# Mutating a minibinder against a fungal peptidase A1 domain

The starting design was a 73-residue minibinder that rested two helices and their connecting loop against a fungal peptidase A1 domain-containing protein. Every structure and binding effect described here was predicted by computation, not measured.

Target sequence: MKLALAAVIALLTLESVQAQNIPYPADNRAVTYIASVGIGSPPTYYDLIIDTGSSNTWIGANKAYVRTSTSQKTADSVSENNIRVEYGSGSFDGAEYIDKVTLASNLVLSEQSIGVASTSKGFNDVDGILGLGPTNLTLGTLSPDTNSAVPTVVDNLFAQRTIGADVFGVSFEPITNSSGTQVNGEISFGGTDSSKFTGNITYTPITTTSPASDYWGIDASLTYGSDAILSTTAGIVDSGTTLLLLATDAFNKFQSATGGVHDEATGLLSLNSTQFDNMKSLFVNINGVPFELTPNALIWPRILNTAIGGTAGNIYLIVRDNGANRGSGLDFILGQVFMERFYTVFDNGNKQVGFATTTFTTATTN

Starting binder sequence: MTDRDFPYEKIEMGDDTGEETVVGLRNRETGEVEYVEVPTDFVWVLRDVKDYRTARFFRRLMLEEARERLRRR

Here is the predicted structure of the unmutated complex.
């Protein structure tokens, strides 16, 4: 009995030390993951896309910026995001502010640089972007100060010693309801959350291949079953992309191997049930370790087919052609659909990316 | 930052129709708009990618293809 009490006390002490690894909830909204981010004092909460593929945090796409006493426009200068989003419908232009950012009661940034849109199009139902890419992706985004980096929320949490390392982990999960929104994700600031992954984390250094080297970029190869689809090349891990994107030549091999047929309504490949039953797994081979996307991982969640303009009961693949043959320097994108199956670690301190299996790696709910 | 080698800016992109879609390009030097067909995959890529840097990269690839097609005419 006394040994059991001492073990409980030691365990409680361990848990308080692990508070440096601070969890933060994320909402699966089918084609995006959303963070609820407070800005100002008292905070106004904005729904921001969790985006590991860009590094500026900005608001004002839908809900207007509410200025409070903590809002500071940069003194003696005009700062603008010179970012343009070419998503078929428009651009973002705005001004840079410093304000208080509240992620949670224990995740507060007193002075975070944020962009505030003056014009925006194509961001229906979201208020902006929470940029979690490597800090250097912010270079060239401000004007006239084109040579200054903008620290991310993770950089600033580390600099103010709220977290002990400039690293974060991401746990996404497949959506399982027809509503198209499910709070099932987690960002772990300052470290990893071992309750969200299984086995060991495989780390790989950030690739040296431009432009993937400016992102959370890695070297990997892809195989379908035992067939080579894409020999070792550079790509990125990007929560700001919904699907798994491949260079055209690799995509063509995948399409040929699966028998997928282009569906006009969704822009995805479709399969019949026999073709799906015969599917093999797609492996993303990272640092000698195969990460398996099972046939269920390779399809859009059927419960949400109509949300993307598809037909109920149809089978749609989540692998898409990126429009260019290999050699562009971004030959693959591991988007949200990959991150729903694998725990990911974004380690700015050590310039590496980590991958682990989860209890959802082999889920069959799609 | 600015691509001075290609003085066009994209001002519109057609909906996904068939294998190719129409892109309207404004020449920044003359103000005139030209229309060119590019693979429809670029429409879907630009809808899929929500982050600005990745979208800018694929937009540049699309504009390079459009430039090449204009030259062949």
């Amino acid at each position: 009995m006394k040994l059991a009490l001492a073990a409980v006390i030691a365990l409680l002490t361990l848990e308080s030390v692990q508070a440096q690894n601070i969890p933060y909830p994320a909402d699966n909204r089918a084609v995006t993951y959303i963070a609820s981010v407070g800005i100002g004092s008292p905070p106004t909460y904005y729904d921001l896309i969790i985006d590991t593929g860009s590094s500026n945090t900005w608001i004002g796409a839908n809900k207007a910026y509410v200025r409070t006493s903590t809002s500071q426009k940069t003194a003696d200068s005009v700062s603008e995001n010179n970012i343009r989003v070419e998503y078929g419908s428009g651009s973002f232009d705005g001004a840079e502010y410093i304000d208080k950012v509240t992620l949670a009661s224990n995740l507060v940034l007193s002075e975070q640089s944020i962009g505030v849109a003056s014009t925006s199009k194509g961001f229906n139902d979201v208020d902006g972007i929470l940029g979690l890419g490597p800090t250097n992706l912010t270079l060239g985004t401000l004007s006239p100060d084109t040579n200054s980096a903008v620290p991310t929320v993770v950089d600033n949490l580390f600099a103010q010693r709220t977290i002990g390392a400039d690293v974060f982990g991401v746990s996404f999960e497949p959506i399982t309801n027809s509503s198209g929104t499910q709070v099932n994700g987690e960002i772990s600031f300052g470290g990893t959350d071992s309750s969200k992954f299984t086995g060991n984390i495989t780390y790989t250094p950030i690739t040296t291949t431009s432009p993937a080297s400016d992102y959370w970029g890695i070297d990997a190869s892809l195989t379908y079953g035992s067939d080579a689809i894409l020999s070792t090349t550079a790509g990125i891990v990007d929560s700001g992309t919904t699907l798994l994107l491949l260079a055209t030549d690799a995509f063509n091999k995948f399409q040929s191997a699966t028998g997928g047929v282009h569906d006009e309504a969704t822009g995805l490949l479709s399969l019949n049930s026999t073709q799906f039953d015969n599917m093999k797994s797609l492996f993303v081979n990272i640092n000698g370790v195969p990460f398996e996307l099972t046939p269920n991982a390779l399809i859009w969640p059927r419960i949400l087919n109509t949300a993307i303009g598809g037909t109920a009961g149809n089978i749609y693949l989540i692998v898409r052609d990126n429009g260019a043959n290999r050699g562009s320097g971004l030959d693959f994108i591991l988007g949200q659909v990959f991150m729903e199956r694998f725990y990911t670690v974004f380690d700015n301190g050590n310039k590496q990316v980590g991958f682990a299996t989860t209890t959802f790696t082999t889920a069959t709910t799609n | 930052m600015t691509d001075r080698d290609f003085p066009y800016e994209k001002i519109e992109m057609g909906d996904d129709t068939g294998e190719e879609t129409v892109v309207g390009l404004r020449n920044r030097e003359t103000g005139e708009v030209e229309y060119v067909e590019v693979p429809t995959d670029f429409v879907w890529v630009l809808r899929d990618v929500k982050d600005y840097r990745t979208a800018r990269f694929f937009r540049r690839l699309m504009l390079e293809e459009a430039r090449e097609r204009l030259r062949r005419r």

In the binder's first helix, Trp44 and Asp48 met target Arg320, while Asp41 lay near target Asp321. The loop placed binder Asp51 beside the target's own Asp51 and Asp238. From the second helix, Arg53 reached target Leu137 and Tyr215, Phe57 touched target Pro211 and Leu330, and Phe58 touched target Ile333.

Round 1. Trp44Lys/Arg47Lys/Arg53Lys/Leu61Ile ranked worse than the start, which remained the working design. The mutations removed an aromatic ring lying against target Thr266, Gly267 and Arg320, and an arginine hydrogen-bonded to the backbone of target Leu137. Either may have mattered, but the variant could not be placed reliably.

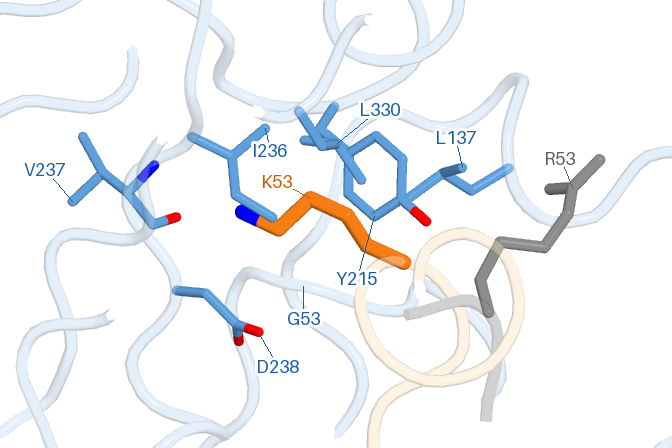
Arg53Lys overlaid on the earlier pose near target Leu137 and Tyr215, with the old side chain gray, the new one orange and target residues blue. The close-ups each come from a single predicted structure, whose polar contacts are dashed; some don't hold up in repeat predictions, and the text doesn't count them.

Round 2. Asp41Lys/Val45Met/Tyr52Leu/Phe57Val gave a predicted loss. No dependable model of the complex emerged. Valine may have been too small to cover target Pro211, Ser328 and Leu330 as binder Phe57 had, although its effect was not isolated.

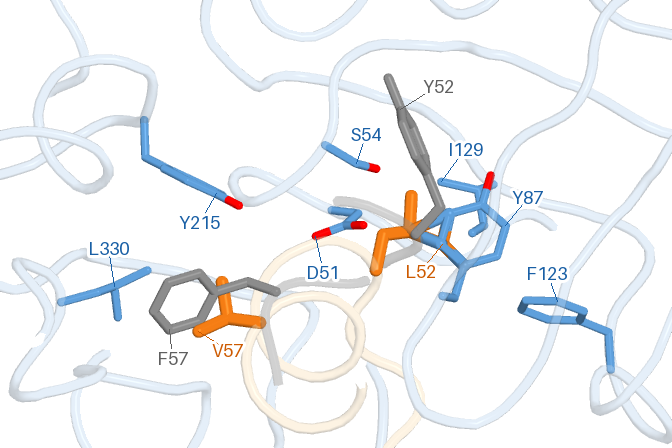
Tyr52Leu and Phe57Val with target Tyr87, Ile129, Tyr215 and Leu330.

Round 3. Lys10Val/Asp41Lys/Arg56Lys produced a large predicted gain and became the working design. The binder shifted, and its Lys41 hydrogen-bonded to target Thr248 while lying against target Asp321 and Gly323. Binder Val10 and Lys56 made no lasting contacts. Relief of repulsion from target Asp321 is a plausible cause, perhaps masked in round 2 by the accompanying mutations.

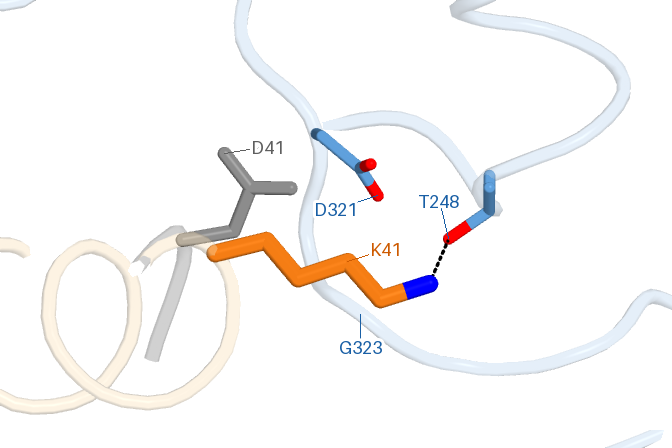
Asp41Lys with target Thr248, Asp321 and Gly323.

Round 4. With Arg47Pro/Tyr52Phe/Arg53Lys, computed binding went down sharply. Binder Tyr52 and Arg53 had hydrogen-bonded to the target backbone at Leu137 and Leu139. The mutations may have broken those bonds, and proline may have distorted the first helix, but the new arrangement was too uncertain to tell.

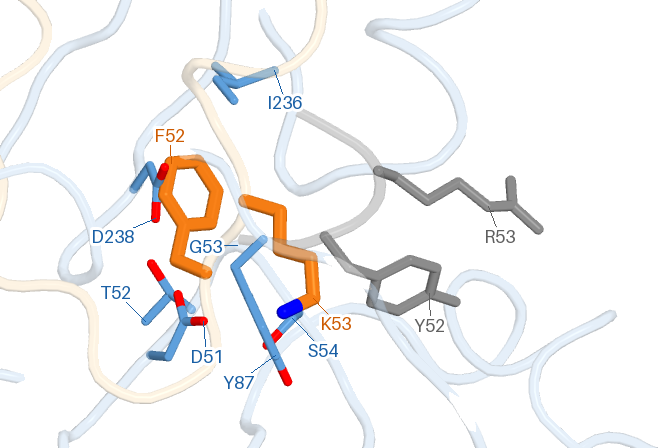
Tyr52Phe and Arg53Lys superimposed on the earlier pose, near target Ser54, Tyr87 and Asp238.

Round 5. Ile11Val/Asp16Pro ranked better and was carried forward. Binder Val11 made no stable target contact and Pro16 only grazed target Glu264, while binder Lys41 gained a salt bridge to target Asp321. Removing an acid near that glutamate may have helped, but the contacts offered no clear explanation.

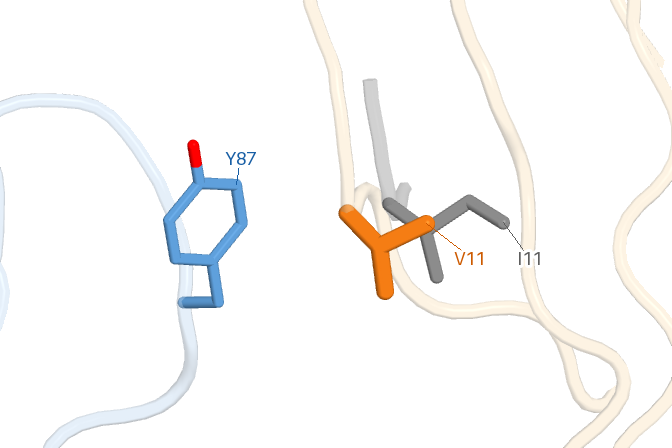
Ile11Val with target Tyr87.

Round 6. Glu12Ser/Phe42Tyr/Asp51Phe/Arg59Glu was computed to be strongly unfavorable. Binder Phe51 found hydrophobic partners in target Ile49, Tyr87, Phe123 and Ile129, but binder Lys50 lost its backbone hydrogen bond to target Gly240. At binder position 59, a salt bridge with target Glu86 became a meeting of like charges. These costs may have outweighed the added packing.

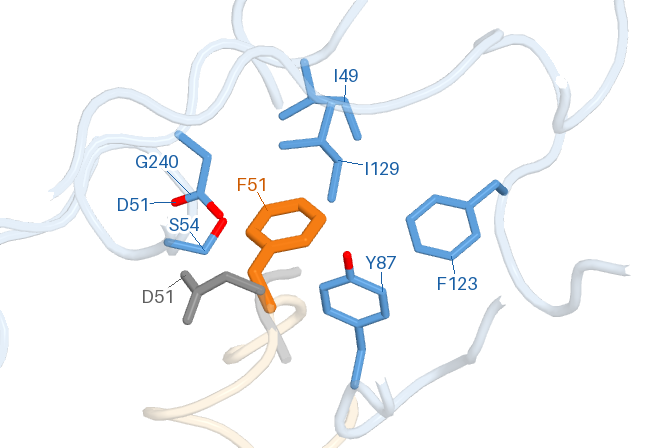
Binder Asp51Phe with target Ile49, Tyr87, Phe123 and Ile129.

Round 7. Predicted affinity was much lower for Asp48Tyr/Lys50Leu/Tyr52Pro/Arg53Trp. Binder Tyr48 made new contacts around target Thr242 and Leu268 but gave up the salt bridge to target Arg320. Binder Trp53 still touched target Leu137, yet lacked arginine's hydrogen bonds to the backbone there. Extra bulk seemed a poor substitute for these polar interactions.

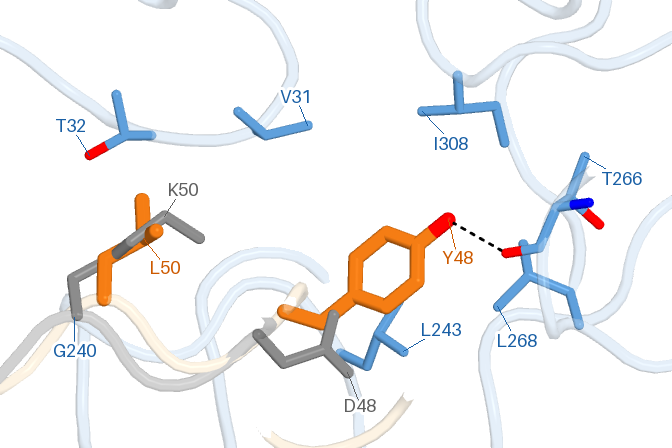
Asp48Tyr and Lys50Leu with target Thr32, Gly240, Leu243 and Leu268.

Round 8. Thr17Asp/Lys50Met ranked worse. Binder Met50 kept the backbone bond to target Gly240 and reached target Ile49 and Phe123, leaving target Thr32 and Thr242 behind. Binder Asp17 brought a negative charge close to target Glu264. That repulsion or the loss of a polar side chain in the loop could have been responsible.

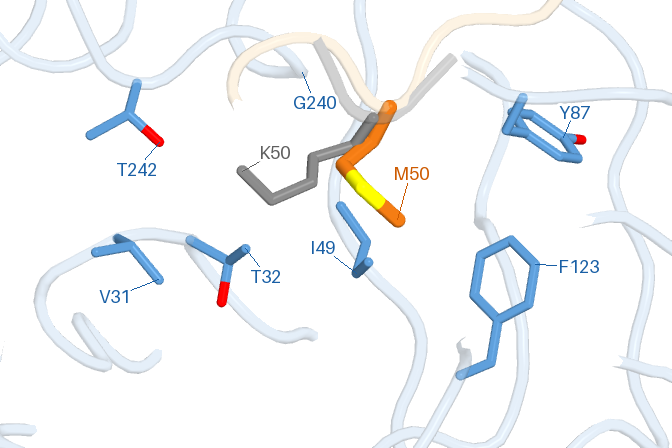
Lys50Met with target Ile49, Phe123, Gly240 and Thr242.

Round 9. Asp48Ser/Val49Tyr/Arg59His brought a large predicted loss. The mutations removed the side chains that formed salt bridges with target Arg320 and Glu86, and put a bulky ring where valine had brushed target Gly240 and Thr241. Lost charge pairing and crowding were both possible, though no trustworthy pose was available to show either.

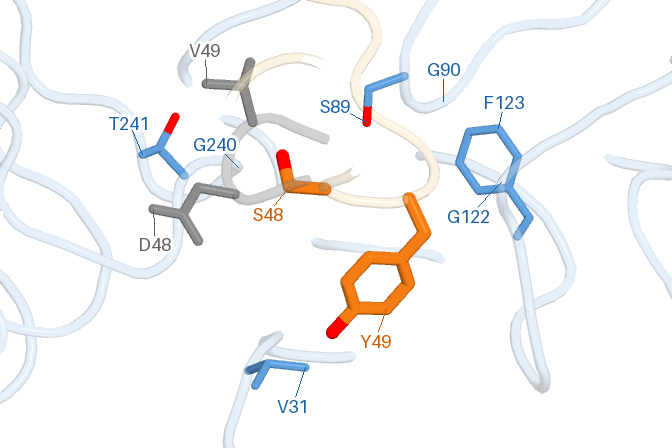
Val49Tyr and Asp48Ser overlaid on the earlier pose, near target Ser89, Phe123, Gly240 and Thr241.

Round 10. Trp44Phe/Asp51Lys/Leu61Ile ranked far worse. Lysine might seem suited to target Asp51 and Asp238, but its length may have been hard to accommodate, and binder Phe44 offered less surface than tryptophan. With the binder's placement unresolved, both explanations remained conjecture.

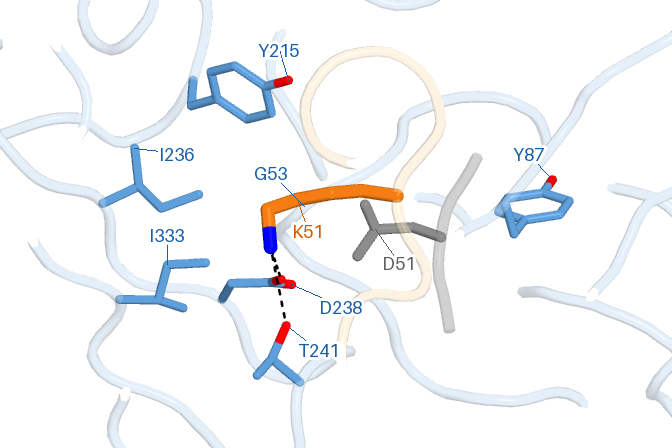
Binder Asp51Lys with target Gly53, Tyr215 and Asp238.

Round 11. With Lys50His/Asp51Ser/Tyr52Pro/Arg59Leu, computed binding went up, giving a new working design. Binder Ser51 hydrogen-bonded to target Asp51 and the target backbone at Gly53 and Gly240, suggesting that a small neutral residue suited this acidic site. Binder His50 added a bond to the backbone of target Val31, Pro52 lay against target Glu80 and Ile129, and Leu59 traded a salt bridge for contact with target Asn82 and Ile83. Binder Arg53 also paired with target Glu80. No single mutation could be credited.

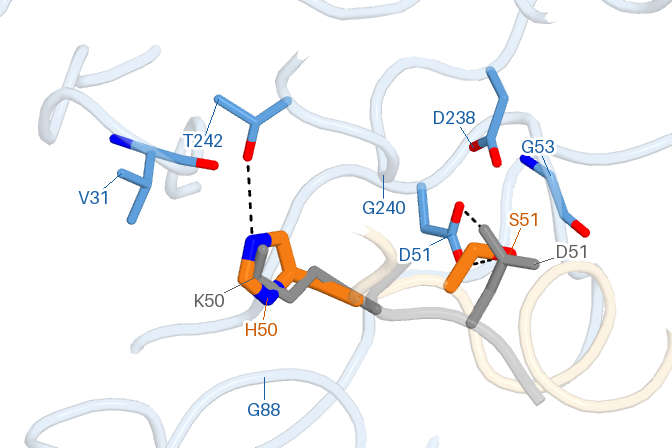
Binder Lys50His and Asp51Ser with target Val31, Asp51, Gly53 and Gly240.

Round 12. Phe42Ser/Arg53Ile/Phe57Tyr/Leu59Met lowered predicted affinity. Binder Ile53 kept neither the salt bridge to target Glu80 nor the hydrogen bond to target Leu137, and binder Ser42 lost touch with target Gly323. A new bond from binder Tyr57 to target Ser328 apparently did not compensate.

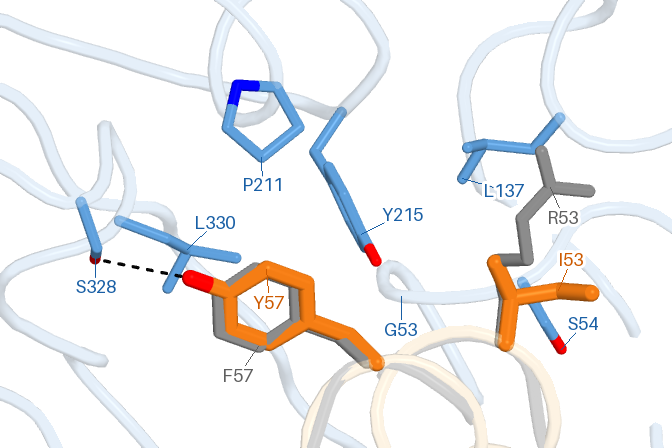
Arg53Ile and Phe57Tyr with target Leu137, Pro211, Tyr215 and Ser328.

Round 13. For Asp48Arg/Arg53Lys/Leu59Lys, the predicted loss was large. The binder moved, its position 48 no longer paired with target Arg320, and its Lys53 lacked arginine's salt bridge and hydrogen bonds. Binder Lys59 did gain a salt bridge to target Glu86. Keeping the positive charge at position 53 had not preserved its contacts, perhaps because lysine lacks arginine's broad array of hydrogen-bond donors.

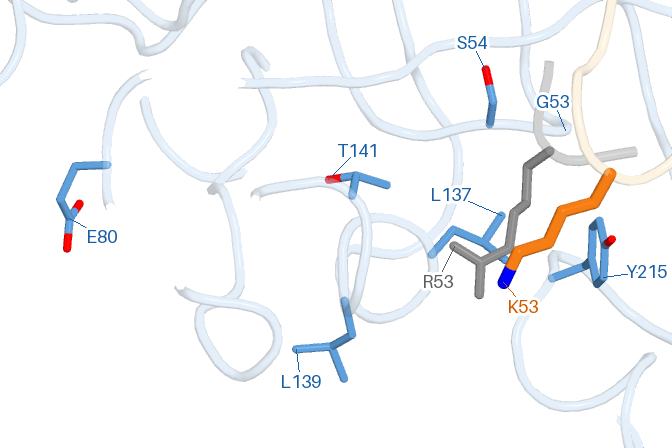
Arg53Lys with target Ser54, Glu80, Leu137 and Tyr215.

Round 14. Pro16Ile/Trp44Lys/Ser51Asn/Phe58Pro sent computed binding far down. No convincing pose was found. Likely costs included losing binder Trp44, losing the ring that covered target Leu245, Asn322 and Ile333, and placing proline within the second helix.

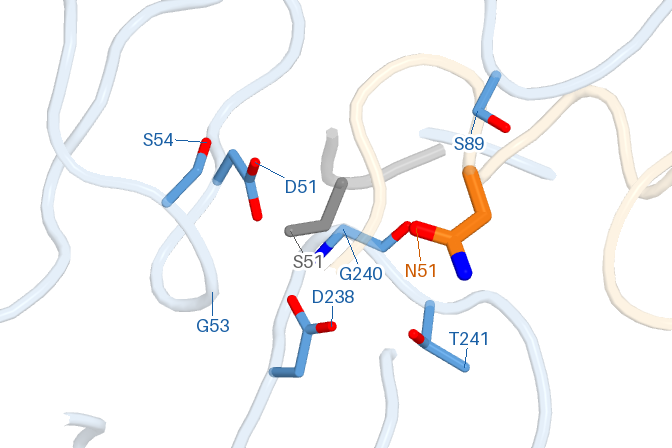
Ser51Asn superimposed on the earlier pose, near target Asp51, Gly53, Asp238 and Gly240.

Round 15. Arg47Lys/Pro52Val/Leu59Lys/Leu61Lys was computed to be unfavorable. Binder Val52 touched target Val85 instead of Glu80 and Ile129, and binder Lys59 left target Asn82 and Ile83 for backbone bonds to target Tyr87 and Gly90. Binder Arg53 lost its salt bridge, suggesting that Pro52 may have helped position its neighbor.

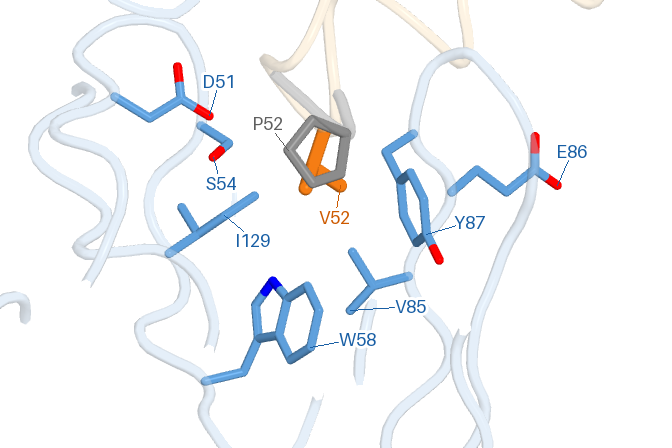
Pro52Val with target Asp51, Val85 and Ile129.

Round 16. Thr17Glu/His50Lys left predicted affinity essentially unchanged, and the working design stayed. Binder Lys50 touched target Ile49 and kept the backbone bond to target Gly240, but lacked histidine's bonds to target Val31 and Thr242. Binder Glu17 only skimmed target Glu264. Histidine's extra bonds therefore appeared dispensable in this combination.

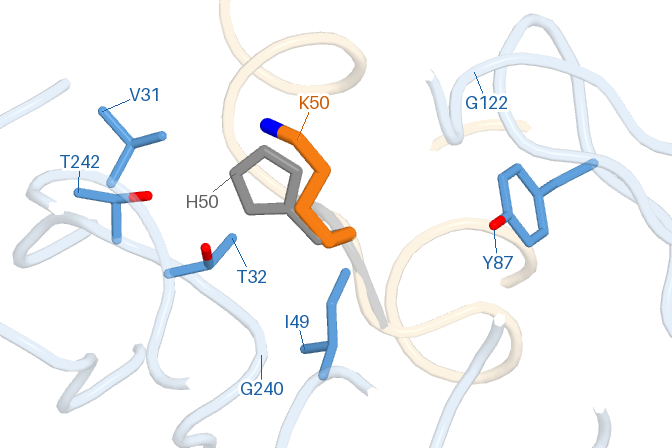
His50Lys with target Val31, Ile49, Gly240 and Thr242.

The best design was that of round 11, which ranked far better than the start and had a confidently predicted interface. It combined the mutations of rounds 3, 5 and 11: Lys10Val/Ile11Val/Asp16Pro/Asp41Lys/Lys50His/Asp51Ser/Tyr52Pro/Arg56Lys/Arg59Leu.

Final binder sequence: MTDRDFPYEVVEMGDPTGEETVVGLRNRETGEVEYVEVPTKFVWVLRDVHSPRTAKFFLRLMLEEARERLRRR

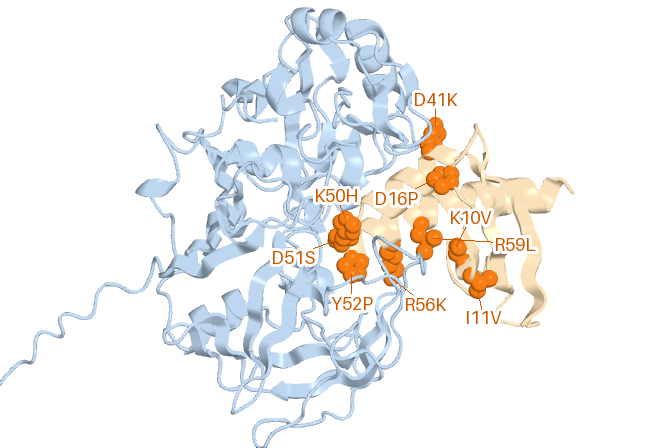
The final complex, with the target pale blue, the binder pale orange and side chains that differ from the start as orange spheres.

Because mutations always came in groups, the preferences at single positions are inferences. The predictions favored a binder that matched local charges, with Lys41 facing target Asp321, Asp48 facing target Arg320, and Arg53 facing target Glu80 while bonding to the backbone of target Leu137. In the binder's loop they favored small, neutral Ser51 beside the target's aspartates, preceded by histidine or lysine with its backbone bonded to target Gly240. The binder's aromatic Trp44, Phe57 and Phe58 supplied packing on either side, supported by Pro52 and Leu59. The predictions disfavored combinations that put acids beside target acids, bulky residues at binder position 51 or proline in the interior of a helix, and every variant that replaced binder Trp44, Asp48 or Arg53 ranked worse.